# Side-chain swaps in a nanobody directed at a DUF86 domain-containing protein

The surface covered by the nanobody (VHH) consisted of one face of a helix and a neighbouring loop on a DUF86 domain-containing protein from Methanoregula sp. It presented leucines, a proline and a tyrosine alongside polar and charged side chains. All structures and binding effects described here were computed, and none was measured.

Target sequence: MSGRNTLELIHGILTEITKVSRLIEGYQYEDFYRDEQTYTMVTGCIRNLDTMARQMPTIIQVKYALLPWKELAALEEEVAHADTVTRPGVIWRICTETLPRIQPLVENLIEELEK

Starting nanobody sequence: QVQLVESGGGLVQPGGSLRLSCAASGFTSSIKVMAWFRQAPGKEREGVSWLLLKGGVPTYVDSVKDRFTISRHNANNTVYLQMNMLKPEDTAIYYCAAKLSIGNVLYPDAYDYWGQGTQVTVSS

Structure prediction before any mutation:
């Protein structure tokens, strides 16, 4: 994986995180739970984040160990282990807690790599 | 130049608490990561906690997670390590370190500035 491809993956991760933020802007859980289109789009973003984190070369994950690569690469499994009743709550927590915590880490990495 | 000065070490009983401080001075605007490392007798220096200054994101080694808290005082460029539920295996010299980039934070040799260290002794 070249450095250009790595930077493209990291930008892709930020794009998906910010897309989730925009999709749920102003929402309460009840709004999210009842909005089938947004729910589907957010679920797709989570799948994309998982895929991109798993594509990140091991040498990059070791070099930038402050980023939670394993947590990102586990998002789809976390959603899949939830049953139908609890799954929307798991997805909501990812959108409102997990991804906002990760976003500044990704932004710092992009800043460092682009100088 | 950046200068780091630790304080707050001491002798404490198991289960006790200590708060370490690291005051940074000089060209501190270039610092990206502040970290705490420790070195027990006969062991290599190991990372304990890291703070990404932009965004204020903390990270911990598993052995101290939920017991230690790294935080920062905005006005003074001072980083703290609150250590709770201390155990004899936490006995070490604790070092504050600063890094100008976010890569290779696990490797002590990659850090740009170091404090003098402060002794923490947890003794029954």
């Amino acid at each position: 994986m070249s450095g250009r491809n790595t930077l493209e993956l990291i930008h892709g991760i930020l794009t998906e995180i910010t897309k989730v933020s925009r999709l749920i802007e102003g929402y309460q859980y009840e709004d999210f739970y009842r909005d089938e289109q947004t729910y589907t789009m957010v679920t797709g973003c989570i799948r994309n984040l998982d895929t991109m984190a798993r594509q990140m070369p091991t040498i990059i994950q070791v070099k930038y160990a402050l980023l939670p690569w394993k947590e990102l690469a586990a998002l789809e499994e976390e959603v899949a282990h939830a049953d139908t009743v609890t799954r929307p709550g798991v997805i909501w927590r990812i959108c409102t807690e997990t991804l906002p915590r990760i976003q500044p880490l990704v932004e710092n990495l992009i800043e460092e790599l682009e100088k | 130049q950046v200068q780091l000065v630790e304080s707050g070490g001491g002798l404490v009983q198991p289960g006790g608490s200590l708060r370490l401080s690291c005051a940074a001075s000089g060209f501190t605007s270039s610092i990206k990561v502040m970290a705490w490392f420790r070195q027990a007798p006969g062991k290599e220096r190991e990372g304990v906690s890291w703070l990404l200054l932009k965004g204020g994101v903390p990270t911990y080694v598993d052995s101290v997670k939920d017991r230690f808290t790294i935080s920062r005082h905005n006005a003074n460029n001072t980083v703290y390590l609150q250590m709770n539920m201390l155990k004899p295996e936490d006995t070490a010299i604790y070092y504050c370190a600063a890094k100008l980039s976010i890569g290779n934070v696990l490797y002590p040799d990659a850090y740009d500035y170091w404090g003098q260290g402060t002794q923490v002794t947890v003794s029954s």

Numbering was sequential along each chain, with no antibody scheme applied. In the starting model, binder Val33 (CDR1), Trp50 and Thr59 (CDR2) and Val105 (CDR3) gathered around target Leu66 in the loop. Binder Leu52, Lys54 and Val57 (CDR2) lay along the helix, while binder Ile102 (CDR3) reached both helix and loop. Each step applied one or more swaps to the parent, meaning the best design up to that point.

Step 1. Against the parent, the variant changing lysine 54 to leucine, serine 101 to lysine and glycine 103 to tyrosine lost heavily on predicted affinity. Binder Lys54 had formed a salt bridge with target Glu111 and met target Asn108 through packing and a backbone hydrogen bond, while both CDR3 residues had only grazed the target. The variant could not be placed reliably. Leucine cannot form the salt bridge, but the added bulk in CDR3 may also have mattered.

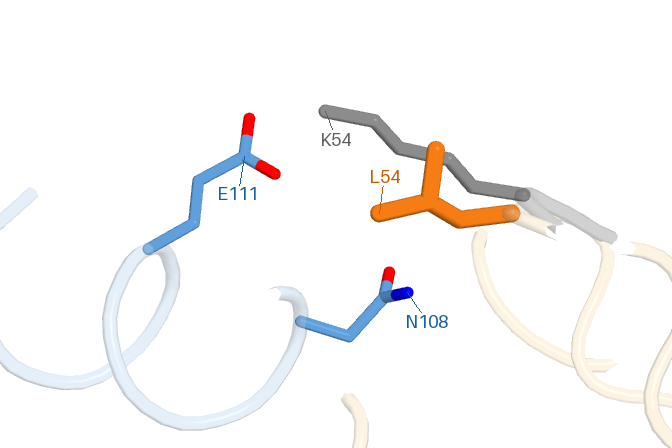
Lysine 54 to leucine, overlaid on the parent's pose near target Asn108 and Glu111, with the old side chain gray, the new one orange and target residues blue. Here and below, any dashes link polar atoms that lie close in one sampled model; some don't hold up in repeat predictions, and the text doesn't count them.

Step 2. With leucine 52 to valine and serine 101 to phenylalanine, the modelled hold on the target loosened greatly. Binder Leu52 had rested against target Leu105 and Asn108, and binder Ser101 had brushed target Glu112. No dependable complex emerged. A shorter reach at position 52 or crowding by the new ring could have been responsible.

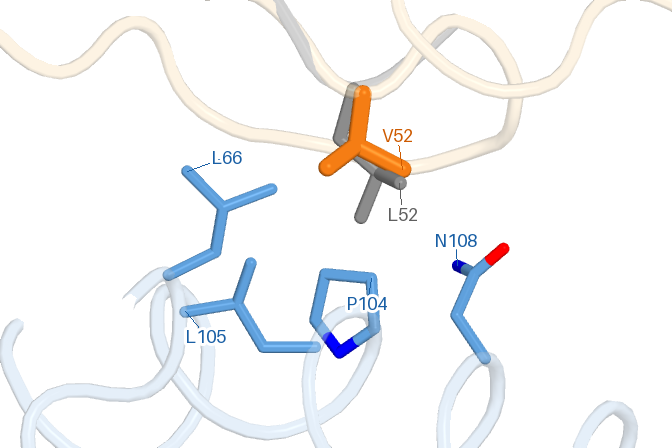
Leucine 52 to valine, overlaid on the parent's pose near target Leu66, Pro104, Leu105 and Asn108.

Step 3. Swapping lysine 32 to proline, leucine 52 to tyrosine and valine 105 to leucine gave a large regression in predicted binding. The original side chains had supplied, respectively, a salt bridge to target Glu111, packing against the helix and contact with target Leu66. The variant's position on the target was uncertain, and the loss could not be assigned to any one swap.

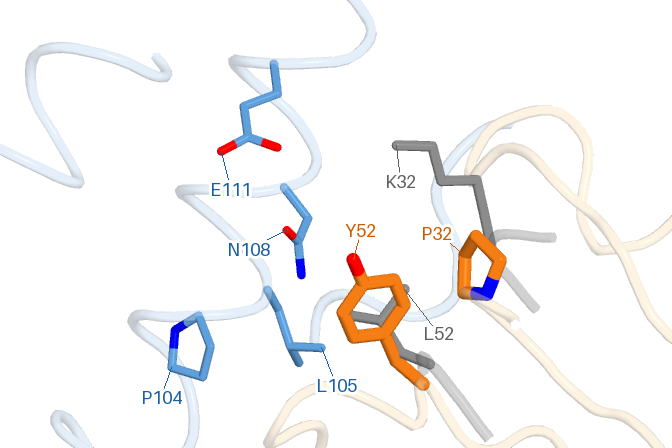
Leucine 52 to tyrosine and lysine 32 to proline, with target Pro104, Leu105, Asn108 and Glu111.

Step 4. Versus the parent, the variant with glycine 55 to glutamine and threonine 59 to serine was predicted to be the weaker binder. Where glycine had scarcely reached target Pro104, glutamine lay against it and hydrogen-bonded to target Asn108. However, binder Leu52 and Lys54 lost their contacts with that asparagine, and binder Ser59, lacking threonine's methyl group, only grazed target Leu66. The new contacts apparently did not repay those lost.

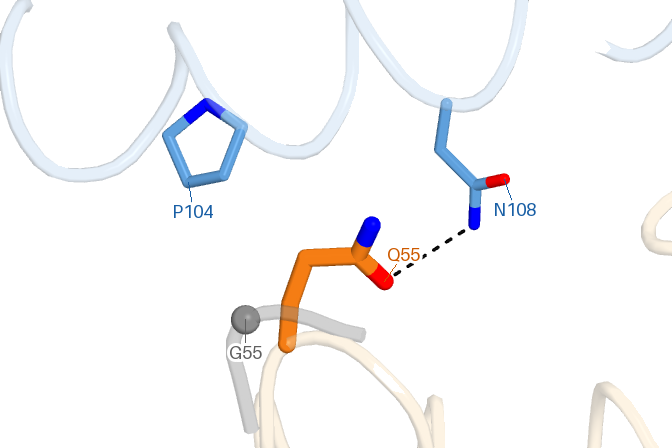
Glycine 55 to glutamine, with target Pro104 and Asn108.

Step 5. The variant with glycine 55 to leucine, valine 57 to proline and leucine 106 to isoleucine was compared with the parent, and its computed binding was judged far worse. Binder Val57 had covered target Pro104 and Leu105, and binder Leu106 had leaned on target Ala65. No trustworthy arrangement was found. Removing a flexible glycine and adding a rigid proline might have distorted CDR2.

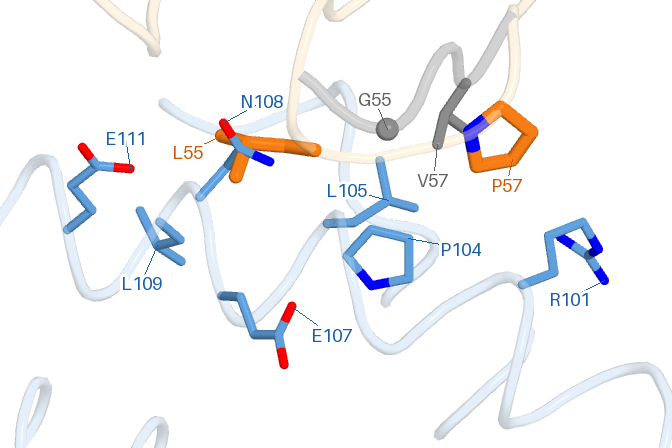
Valine 57 to proline and glycine 55 to leucine, overlaid on the parent's pose near target Pro104, Leu105 and Asn108.

Step 6. In silico, leucine 52 to tyrosine, valine 57 to isoleucine and serine 101 to asparagine lowered affinity sharply. Binder Leu52 and Val57 had shared target Leu105, so enlarging both may have overfilled that space. This remained conjecture because the new contacts could not be modelled with confidence. The starting design was still the parent.

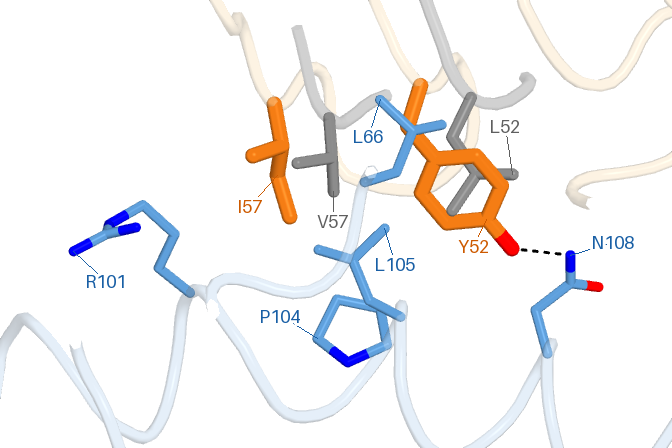
Leucine 52 to tyrosine and valine 57 to isoleucine, with target Leu66, Pro104, Leu105 and Asn108.

Step 7. Against the parent, the variant with glycine 103 to aspartate and aspartate 112 to asparagine won on predicted affinity. Binder Asp103 settled against target Lys63 and Tyr64, which glycine had hardly touched, although it brought a negative charge near target Glu112. The binder's own residue 112 made no lasting target contact before or after. The added packing was a plausible cause, but neither swap was tested alone. Both were carried forward.

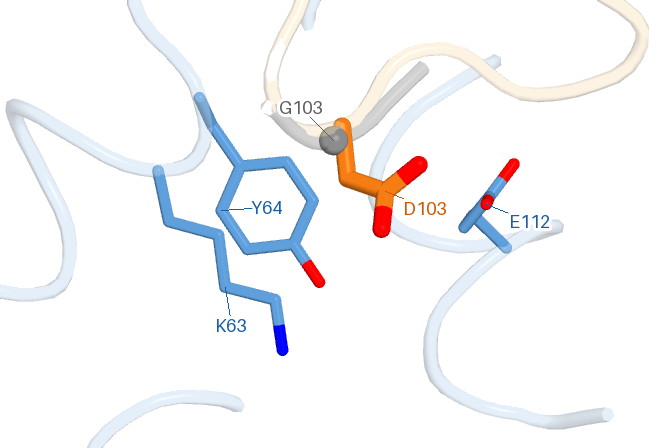
Glycine 103 to aspartate, with target Lys63, Tyr64 and Glu112.

Step 8. With lysine 32 to glutamine, the predicted hold on the target loosened. In this parent, binder Lys32 sat near the like charge of target Lys115, whereas glutamine made only glancing contact with target Glu112 and Lys115. Relieving a repulsion would ordinarily help, so these contacts did not explain the result.

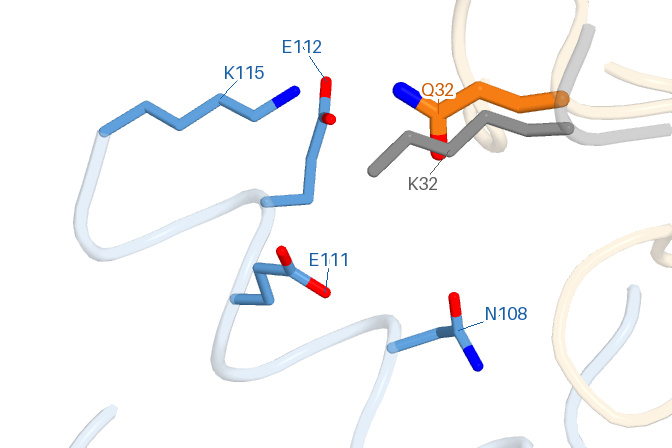
Lysine 32 to glutamine, with target Asn108, Glu111, Glu112 and Lys115.

Step 9. Swapping leucine 52 to serine produced a large regression in computed binding. The leucine had lain against target Leu105 and Asn108, and without it no reliable complex was obtained. Because this swap came alone, it showed that position 52 mattered in itself. A small polar side chain presumably could not replace leucine's nonpolar cover of the helix.

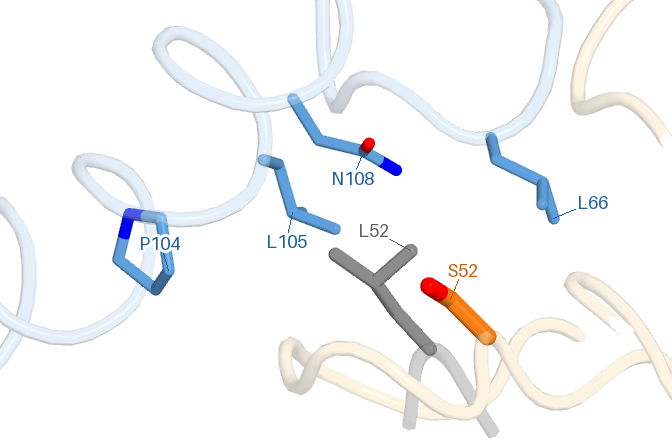
Leucine 52 to serine, with target Leu66, Pro104, Leu105 and Asn108.

Step 10. Versus the parent, the variant with tryptophan 50 to histidine and leucine 52 to methionine was expected to be much the weaker binder. The smaller, more polar histidine barely reached target Leu66, against which tryptophan had packed. Methionine kept leucine's partners and added target Leu66, yet binder Lys54 lost its salt bridge to target Glu111 and binder Val57 left target Pro104. Together the swaps seemed to unsettle CDR2.

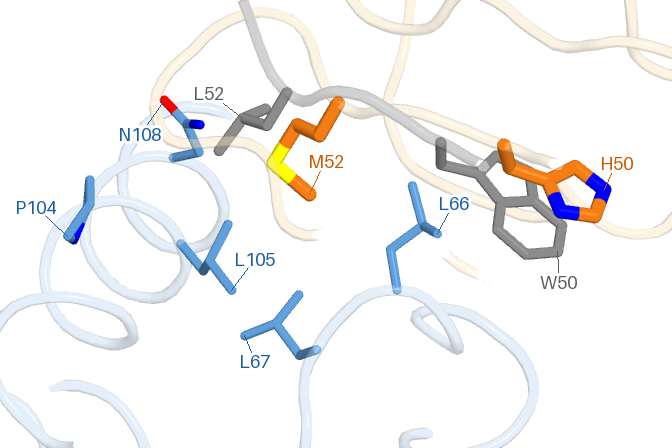
Leucine 52 to methionine and tryptophan 50 to histidine, with target Leu66, Pro104, Leu105 and Asn108.

Step 11. The aspartate 103 to alanine variant was assessed against the parent, and its predicted binding was judged better. Alanine preserved the packing against target Lys63 and Tyr64 without placing a like charge beside target Glu112. That glutamate gained a hydrogen bond from binder Ser101, though it lost its packing with binder Ile102. A methyl group appeared to provide the useful contact without the electrostatic cost, and this variant became the parent.

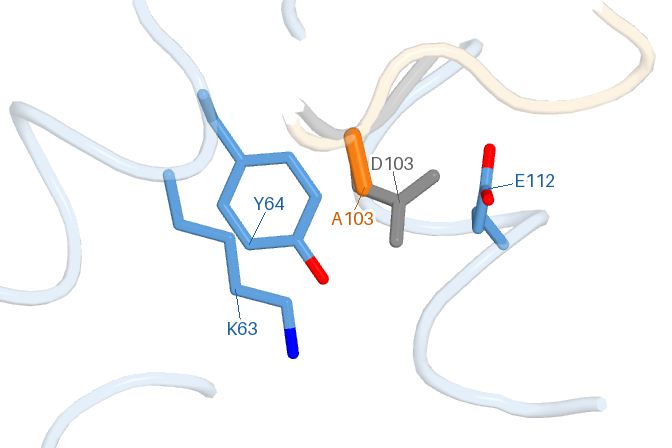
Aspartate 103 to alanine, with target Lys63, Tyr64 and Glu112.

Step 12. In silico, valine 57 to isoleucine with asparagine 104 to alanine lowered affinity. Isoleucine still covered target Pro104 and Leu105, and alanine retained the main-chain hydrogen bond to target Lys63. Binder Ile102 even regained its packing against target Glu112, so the contacts offered no clear reason for the decline.

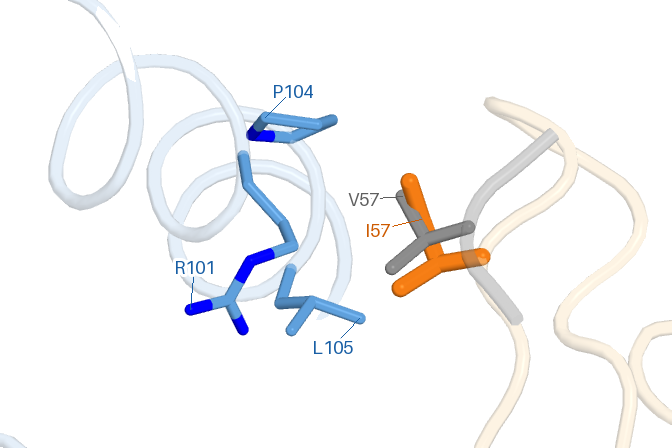
Valine 57 to isoleucine, with target Arg101, Pro104 and Leu105.

Step 13. Against the parent, the asparagine 104 to lysine variant lost on predicted affinity. The hydrogen bond between its backbone and that of target Lys63 persisted, leaving the loss unexplained by contacts. Asparagine may have suited the local shape of CDR3, since a side chain can influence a loop even when only the backbone touches the target.

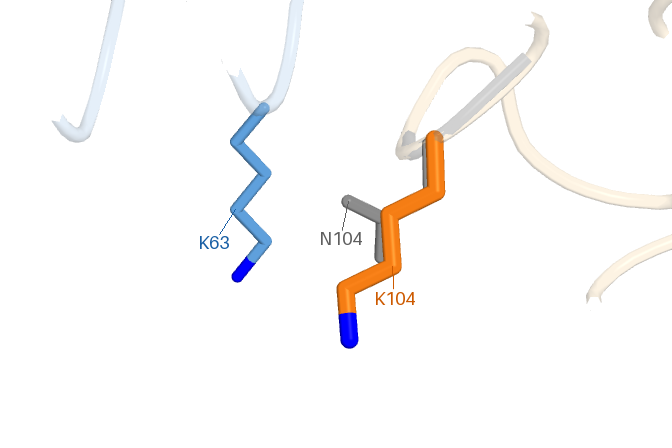
Asparagine 104 to lysine, with target Lys63.

Step 14. With glycine 55 to phenylalanine and isoleucine 102 to leucine, the modelled hold loosened greatly. Binder Leu102 kept isoleucine's contacts and added packing against target Glu112, while the new ring lay on target Pro104 and Asn108. Meanwhile binder Leu52 left target Leu105, and hydrogen bonds from binder Lys54 to target Asn108 and from binder Ser101 to target Glu112 disappeared. As in step 4, a side chain at position 55 may have displaced its neighbours.

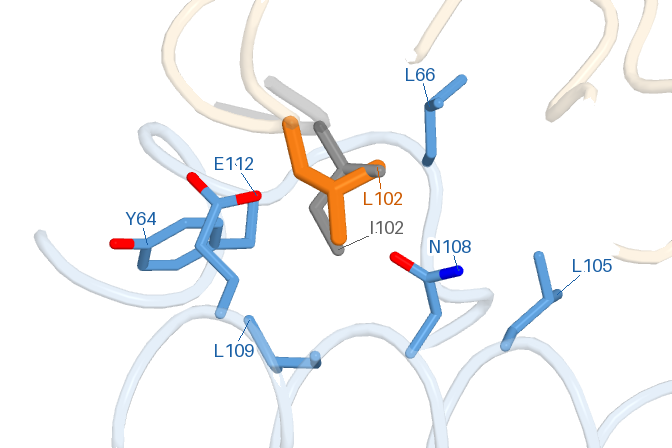
Isoleucine 102 to leucine, with target Tyr64, Asn108, Leu109 and Glu112.

Step 15. Swapping isoleucine 102 to tryptophan and asparagine 104 to aspartate brought a large regression in predicted binding. Tryptophan spread further, onto target Leu66, Leu67 and Leu105, but gave up the backbone hydrogen bond to target Glu112. Aspartate kept the main-chain bond to target Lys63 and added a salt bridge with it. Broader contact thus did not ensure a better fit, possibly because the bulky ring shifted the CDR3 backbone.

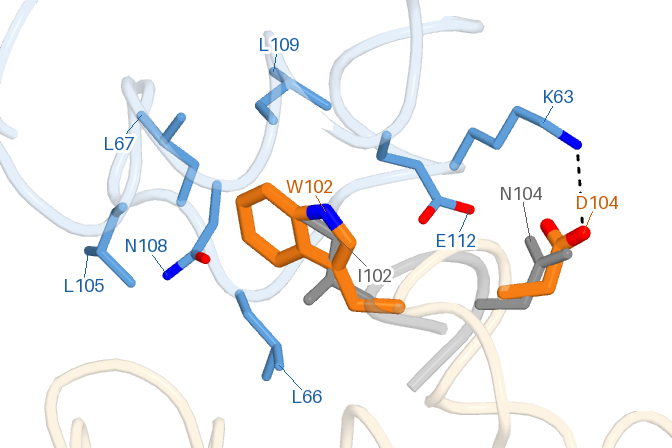
Isoleucine 102 to tryptophan and asparagine 104 to aspartate, with target Lys63, Leu66, Leu105 and Glu112.

Step 16. Versus the parent, the variant with leucine 52 to valine, asparagine 104 to tyrosine and valine 105 to leucine was computed to be the weaker binder. All three positions kept their target partners, and tyrosine added packing against target Lys63. The contacts did not account for the loss, though the altered side chains may have fitted less closely.

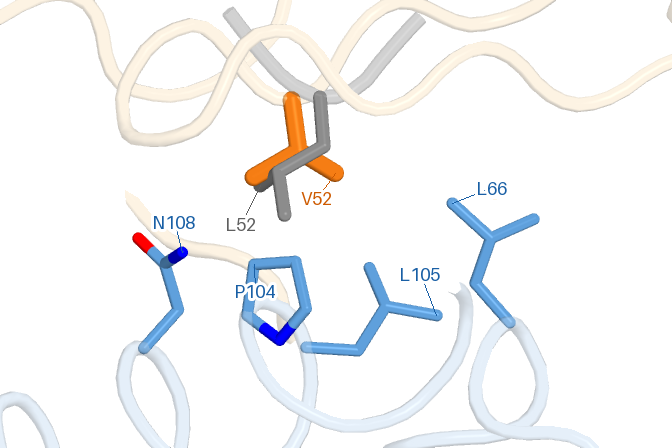
Leucine 52 to valine, with target Leu66, Pro104, Leu105 and Asn108.

Step 17. The valine 105 to methionine variant was weighed against the parent, and its modelled binding was judged worse. Methionine still met target Leu66, but binder Trp50 no longer did, and binder Leu52 moved there from target Leu105. Binder Ile102 exchanged its backbone hydrogen bond to target Glu112 for packing, and binder Lys54 gained packing against target Glu111. The longer side chain probably disturbed a cluster that compact valine had suited.

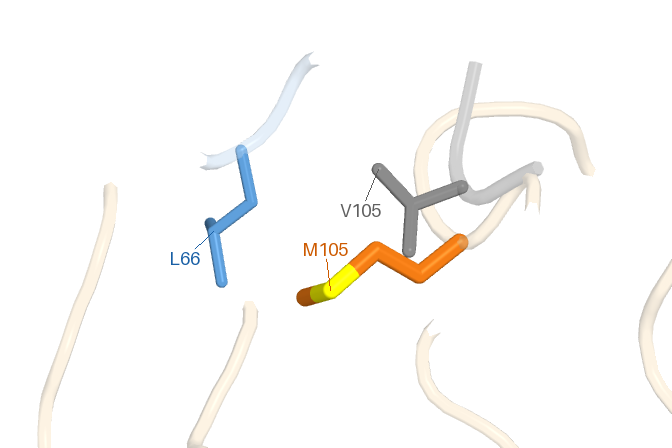
Valine 105 to methionine, with target Leu66.

Step 18. In silico, isoleucine 102 to leucine, aspartate 109 to serine and tyrosine 111 to methionine raised affinity. Binder Leu102 retained contact with target Tyr64, Asn108 and Leu109 and kept the backbone hydrogen bond to target Glu112. It also packed against that glutamate, which lost its hydrogen bond with binder Ser101. Binder positions 109 and 111 had no persistent target contact in either form, although indirect effects on CDR3 were possible. No single swap could be credited, and all three were kept.

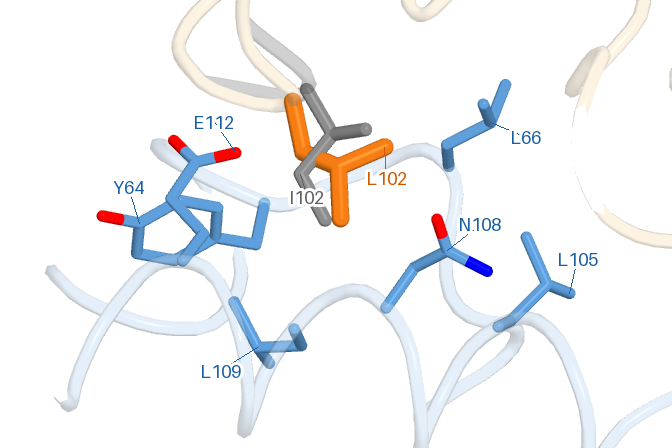
Isoleucine 102 to leucine, with target Tyr64, Leu66, Leu105, Asn108, Leu109 and Glu112.

The design from step 18 was the best overall, with a confidently modelled interface and far better predicted binding than the start. Its changes all lay in CDR3: Leu102, Ala103, Ser109, Met111 and Asn112.

Final nanobody sequence: QVQLVESGGGLVQPGGSLRLSCAASGFTSSIKVMAWFRQAPGKEREGVSWLLLKGGVPTYVDSVKDRFTISRHNANNTVYLQMNMLKPEDTAIYYCAAKLSLANVLYPSAMNYWGQGTQVTVSS

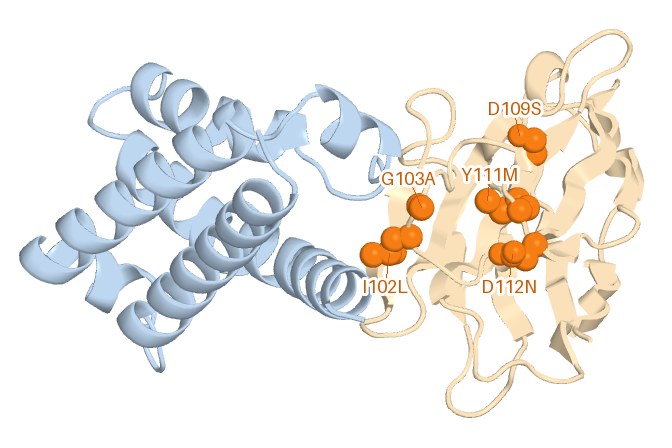
The final complex, with the target pale blue, the binder pale orange and side chains differing from the start as orange spheres.

On the target's loop, the predictions favored enclosing target Leu66 with binder Val33, Trp50, Thr59 and a compact Val105, and covering target Ala65 with binder Leu106. At binder position 103, a small neutral alanine against target Lys63 and Tyr64 was preferred to an acid near target Glu112. Binder Asn104 bonded through its backbone, yet every variant replacing it fared worse.

On the helix, the predictions favored medium-sized aliphatic side chains: binder Leu52 and Val57 over target Leu105, and leucine or isoleucine at binder position 102 with its backbone bond to target Glu112 intact. They also favored keeping binder Lys32 and Lys54 near the target's glutamates. The single swaps to avoid were glutamine at binder position 32, serine at 52, lysine at 104 and methionine at 105. Bulk at 55, histidine at 50 and tryptophan at 102 also looked unfavorable, although they were tested only in combinations. Overall, the models favored modest additions that preserved the existing packing and backbone hydrogen bonds.